# Side-chain edits in a minibinder for sensory rhodopsin transducer

The target was the bacterial sensory rhodopsin transducer.

Target sequence: MKKMIPDCYWPDSANGAYVSHEAVCVLNTNVDEVTVKLTLYFEDRAPLGGYRVKVPGERTKHIRLDKLLNENGDPIPKATPYAMVVECDKEVGIQYTRVDTTQADLAIATTMV

Starting binder: GINERFELTDADEFAEKIRLARRIFREARESGDTPGVNIILILRNPDSGNVDLPQSLLDELDRLQ

Co-folded model of the target and the binder:
């Protein structure tokens, strides 16, 4: 399975205590544990990979992207437009959520991928 | 699929729409044959920003993600 999320972004600021962030929610309906791999693509630099998350069989997992590090300890960069490729050897459900708190208004977009 | 946009000025009504969104996604996950779902939620919150959000709303936001 391969899913592509073309427009990802998490701001480096917030208008208040509730911070801007992104999340990827994974539903694993398979009996076995899966590993979900994320690769970031940019307008102006080489892709950044090595983001891996295990999801137990017959479970869901909410992955806060603002807390995620790759195998080298790199965070997803703030204030940087990117696209994400999500790969898994088995079919899983993917939901992407983007929360923008940079303005007084609170904006949330959430979608099944 | 489901494609919804909510713009609200009242935090209690916004929390109700968060609960609706959570139900829609839960039902889509449980069905196993999920239609596309895309929901946009905007709370017009001009004066305090996101400093004074009630805990009940923050709890609903955490459950959505």
């Amino acid at each position: 399975m391969k899913k592509m999320i073309p427009d990802c972004y998490w701001p480096d600021s917030a208008n208040g205590a509730y911070v801007s962030h992104e999340a990827v929610c994974v539903l694993n309906t398979n009996v076995d544990e899966v590993t979900v791999k994320l690769t970031l693509y940019f307008e102006d630099r080489a892709p950044l990979g090595g983001y891996r998350v295990k999801v137990p069989g017959e479970r869901t997992k909410h992955i806060r992207l603002d807390k995620l590090l790759n195998e080298n300890g790199d965070p997803i960069p703030k204030a940087t437009p990117y696209a994400m490729v999500v790969e898994c050897d088995k079919e899983v459900g993917i939901q992407y959520t983007r929360v923008d708190t940079t303005q007084a208004d609170l904006a949330i977009a959430t979608t099944m991928v | 699929g489901i494609n919804e946009r909510f713009e609200l000025t009242d935090a209690d009504e916004f929390a109700e729409k968060i609960r609706l969104a959570r139900r829609i996604f839960r039902e889509a996950r449980e069905s196993g044959d999920t239609p596309g779902v895309n929901i946009i939620l905007i709370l017009r919150n001009p004066d305090s920003g996101n400093v004074d959000l009630p805990q009940s709303l923050l709890d609903e936001l955490d459950r959505l993600q």

All structures and binding effects described here were predicted by computer rather than measured.

## Round 1: R29→V, T34→L, R44→F and G49→Q

In the starting binder, the first baseline, R29 in helix 1 lay against target L27, and strand residue R44 formed a salt bridge with target D105. In the loops, T34 had no steady partner and G49 grazed target N15 and A104.

Predicted affinity for the combined variant went down, and the edits were dropped. It could not be placed reliably on the target. Losing the salt bridge may have contributed, but no edit could be blamed individually.

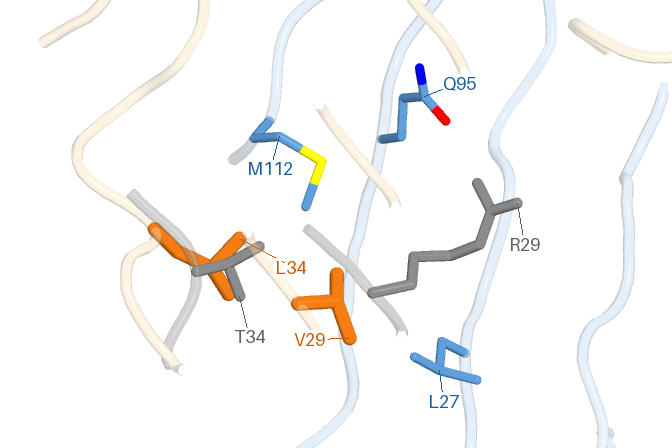
R29→V and T34→L near target L27, Q95 and M112, with old side chains gray, new ones orange and target residues blue. The close-ups each come from a single predicted structure, whose polar contacts are dashed; the text goes by what most predictions agree on, which may be fewer bonds.

## Round 2: L61→I

Binder L61, in helix 2, rested against target Y18 and I108. Predicted affinity after L61→I stood above that of the baseline, and the edit was kept.

Isoleucine had the same partners. Elsewhere, binder I42 met target A107, and binder L64 gained contact with target T110 and a backbone hydrogen bond to Q95, while binder Q65 lost its hydrogen bond to target Y18. Branching nearer the backbone may have seated the helix differently.

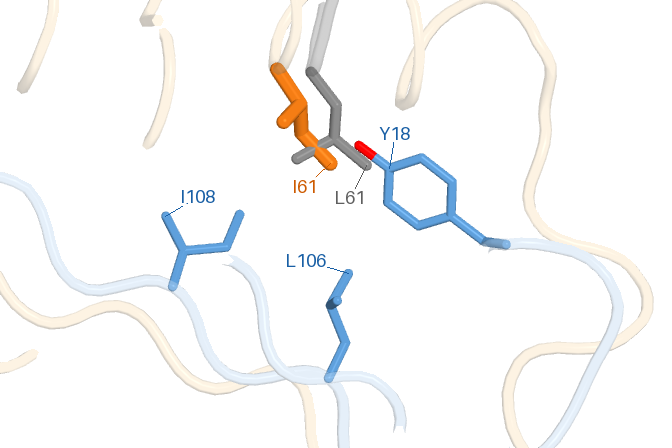
L61→I with target Y18, L106 and I108.

## Round 3: L58→I

Binder L58, also in helix 2, touched target Y18. In the model, L58→I appeared to leave the binder about as good at binding as before, so it was not adopted. Isoleucine still met the ring, which seemed to accept either shape.

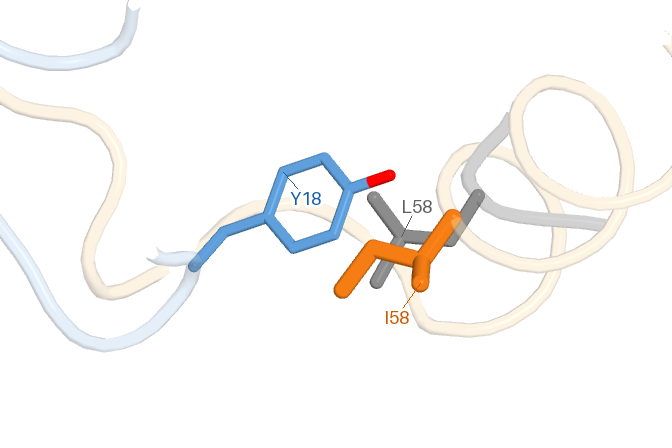
L58→I beside target Y18.

## Round 4: I39→Y and I42→H

On the binder strand, I39 paired backbone to backbone with target T110, and I42 leaned on target A107. With both edits introduced, computed affinity fell sharply, and the baseline was retained.

No dependable bound structure emerged. A bulky tyrosine or a polar histidine might have disturbed the strand pairing, but their effects could not be separated.

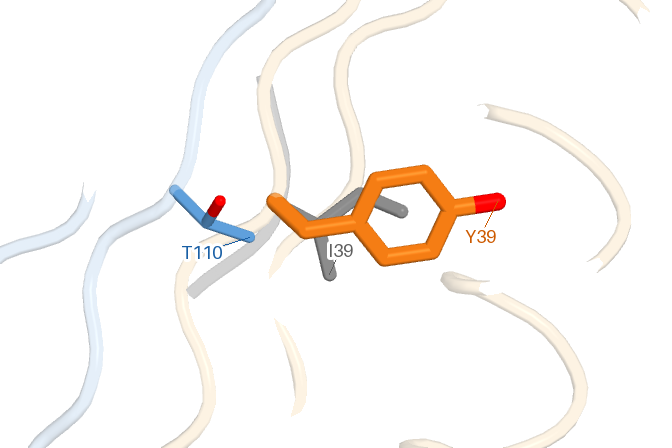
I39→Y beside target T110.

## Round 5: N38→T

Binder strand residue N38 only brushed target T110 and T111. N38→T was predicted to leave binding essentially unchanged and was set aside. Threonine settled against target T111 and hydrogen-bonded to it, perhaps gaining little over a bond to water.

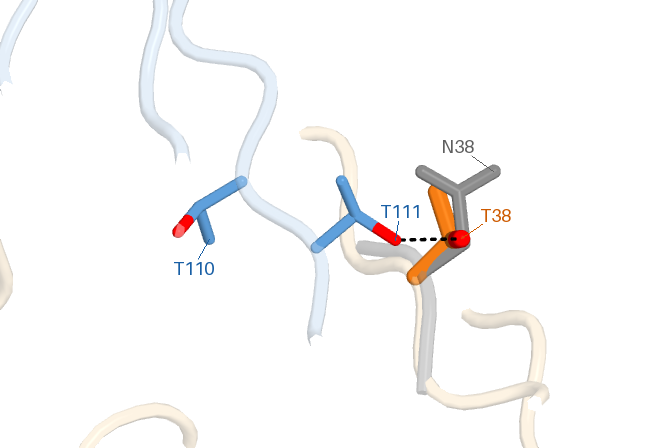
N38→T with target T110 and T111.

## Round 6: P46→I

Binder loop residue P46 made glancing contact with target A104 and D105. Predicted affinity for the P46→I variant dropped steeply, so proline stayed.

The variant's placement was uncertain, and such faint contacts did not explain the loss. Proline restricts the backbone and may have held this loop in a useful shape.

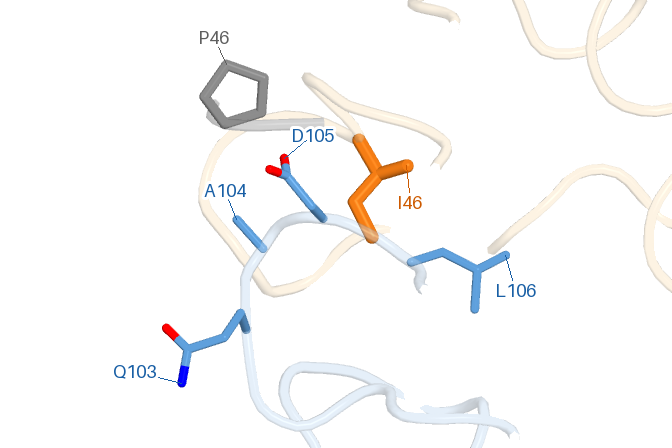
P46→I, laid onto the earlier design's pose, near target Q103, A104, D105 and L106.

## Round 7: F25→Y and L58→A

Binder F25, in helix 1, sat against target Q95, T110, T111 and M112, while binder L58 touched target Y18. Modelled affinity after these edits stood far below the baseline's, and neither was kept.

The new contacts could not be trusted. Burying a hydroxyl at position 25, stripping nonpolar surface from position 58, or both could have been responsible.

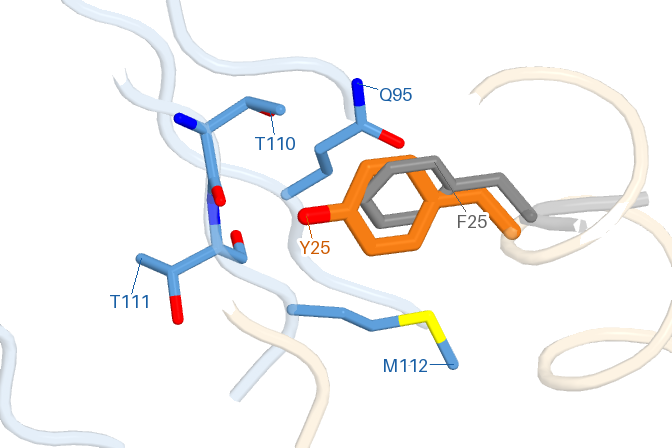
F25→Y with target Q95, T110, T111 and M112.

## Round 8: F25→M

The ring of binder F25 covered target Q95, T110, T111 and M112. In the model, F25→M appeared to leave the binder better at binding, and this became the baseline. Methionine reached the same residues, so its flexible, nonpolar chain probably fitted them more comfortably than a rigid ring.

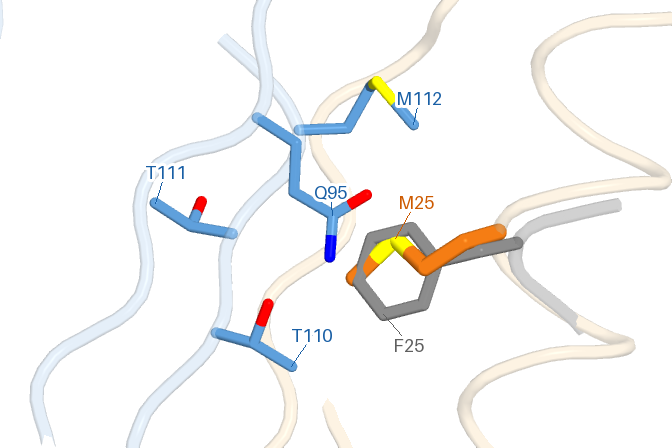
F25→M with target Q95, T110, T111 and M112.

## Round 9: I18→L

Binder I18, in helix 1, scarcely reached target I108. With I18→L introduced, predicted affinity held about steady, and isoleucine was retained. Leucine was equally peripheral, which likely explained the indifference.

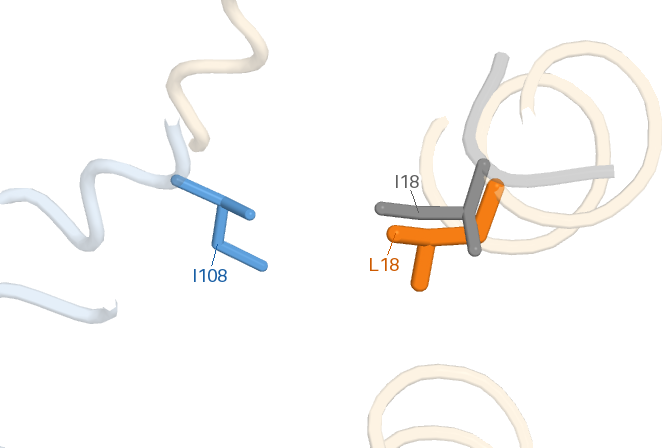
I18→L near target I108.

## Round 10: M25→A and R44→K

Binder M25 contacted target Q95, T110, T111 and M112, and binder R44 formed a salt bridge with target D105. Together, the edits were predicted to weaken binding greatly and were discarded.

Lysine lay against target D105 and preserved the bridge. Alanine reached only target M112, and binder L64 lost its backbone hydrogen bond to target Q95. The contacts suggested position 25 as the cause, though this pair could not establish it.

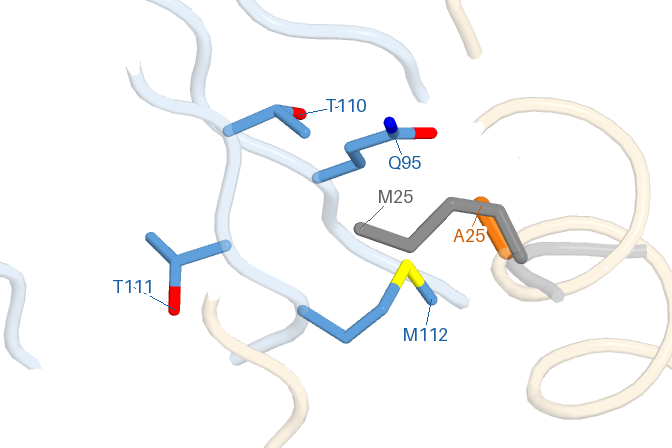
M25→A with target Q95, T110, T111 and M112.

## Round 11: M25→S

Binder M25, spanning that same target patch, was now edited alone. Predicted affinity for the M25→S variant went far down, so methionine stayed.

Like alanine, serine touched only target M112. New backbone hydrogen bonds from binder N50 to target A17 and Y18 did not compensate. The patch apparently needed a sizeable nonpolar side chain.

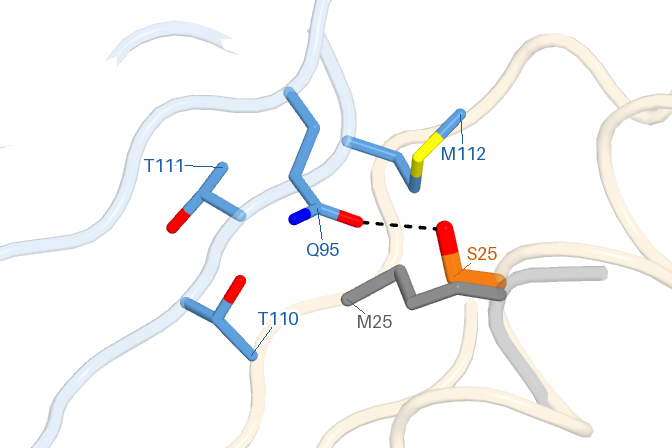
M25→S with target Q95, T110, T111 and M112.

## Round 12: G49→S, N50→P, L53→V and L58→I

In the binder loop, G49 skimmed target N15 and A104, while N50 hydrogen-bonded to the backbone of target N15, T101 and Q103 and rested on T101. Binder L53, further along the loop, and L58 both met target Y18. Predicted affinity after these edits stood far above the baseline's, and all were carried forward.

Serine grazed target A104, proline lay against N15, valine touched Y18 and L106, and isoleucine stayed on Y18. Binder V51 gained backbone pairing with target A104, while binder N45 lost its backbone hydrogen bond to target D105. Proline cannot donate the bonds asparagine had made, so a stiffer, repositioned loop may have outweighed their loss. The credit belonged to the group, although L58→I alone had been neutral.

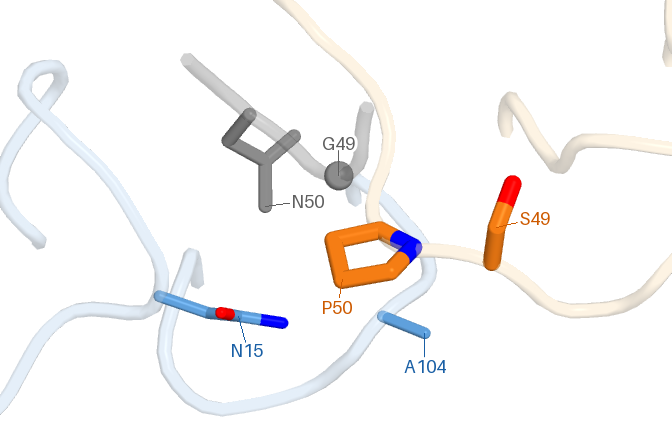
N50→P and G49→S near target N15 and A104, with the old binder laid onto the new pose.

## Round 13: S48→G

Binder loop residue S48 had marginal contact with target A104. In the model, S48→G appeared to make binding no better or worse, and the baseline stood. Glycine remained on the fringe, suggesting that the hydroxyl had contributed little.

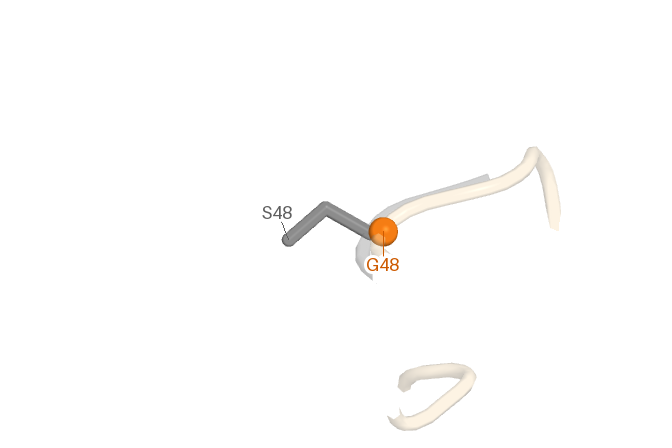
S48→G, with no target residue close enough to be drawn.

## Round 14: I40→L

Binder strand residue I40 lightly touched target I108 and A109. With I40→L introduced, computed affinity held roughly steady, and the edit was not kept. Leucine sat more firmly on target A109, but binder I42 lost contact with target A107, possibly an even trade.

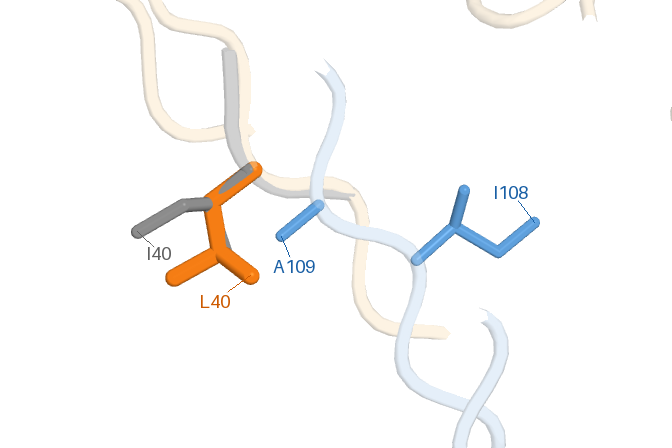
I40→L with target I108 and A109.

## Round 15: R29→A and E30→L

In binder helix 1, R29 lay against target L27 and M112 and hydrogen-bonded to target Q95, while E30 had no consistent partner. The edits were predicted to strengthen binding, and both entered the baseline.

Alanine only brushed target L27 and M112, but the new leucine engaged L27. This hydrophobic contact may have more than repaid the lost hydrogen bond, though neither edit was tested alone.

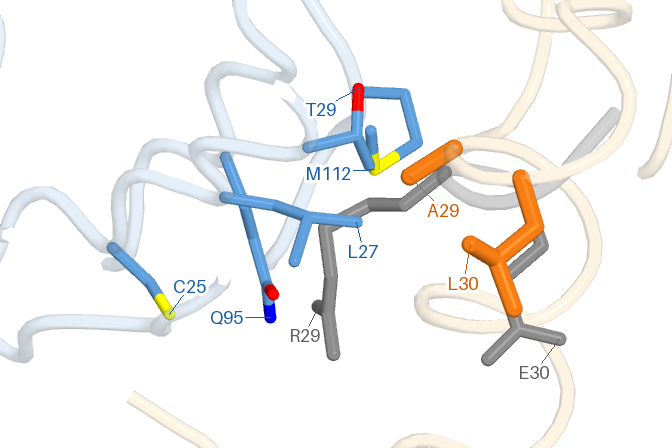
R29→A and E30→L with target C25, L27, T29, Q95 and M112.

## Round 16: I42→H and L43→V

On the binder strand, I42 contacted target D105 and A107, and L43 paired with the backbone of target L106. Predicted affinity for this variant went down, and the baseline was retained.

Histidine kept its predecessor's partners and hydrogen-bonded to target D105. Valine preserved the pairing and added packing against target L106, but binder P50 lost contact with target N15. The local contacts did not explain the decline. Both variants containing I42→H fared worse, yet each carried another edit.

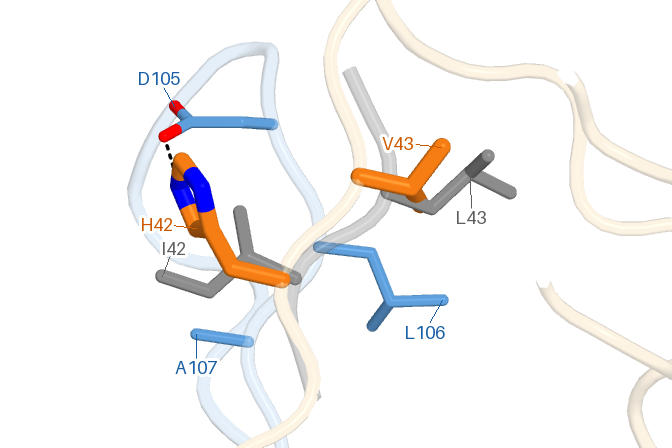
I42→H and L43→V with target D105, L106 and A107.

## What the predictions favored

The best design came from round 15 and was predicted to bind far better than the start. It carried F25→M, R29→A, E30→L, G49→S, N50→P, L53→V, L58→I and L61→I.

Final binder: GINERFELTDADEFAEKIRLARRIMREAALSGDTPGVNIILILRNPDSSPVDVPQSLIDEIDRLQ

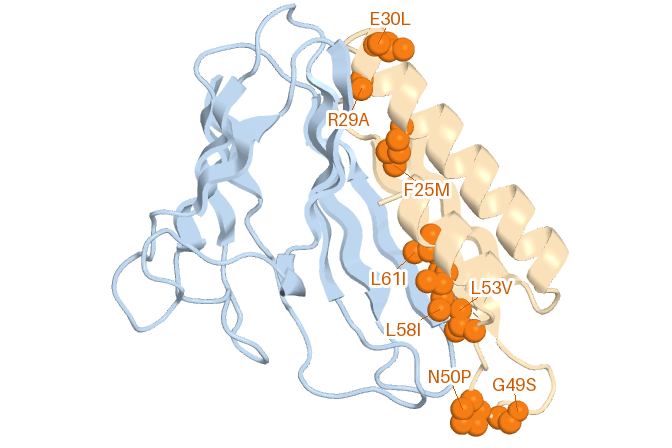
The final complex, with the target pale blue, the binder pale orange and side chains that differ from the start as orange spheres.

Its confidently modelled interface centered on strand pairing: binder V37, I39, L41 and L43 bonded to the backbone of target M112, T110, I108 and L106, respectively. Binder V51 added pairing with target A104.

Around this strand, the predictions favored nonpolar side chains. Methionine did best at binder position 25, against target Q95 and T110 through M112, and isoleucine outperformed leucine at 61, against target Y18 and I108. Binder F14 covered target L106 and I108, and binder V53 and I58 met target Y18. Leucine at binder position 30, against target L27, and proline at 50, against target N15, were favored within their groups of edits. Polar contacts completed the interface, with binder D62 forming a salt bridge to target R64, and binder L64 and Q65 hydrogen-bonding to target Q95, H21 and H62.

The predictions argued against small residues at binder position 25 and isoleucine in place of P46, and less certainly against histidine at 42. Extra hydrogen bonds did not reliably improve predicted binding, whereas changes in nonpolar shape at positions 25 and 61 did.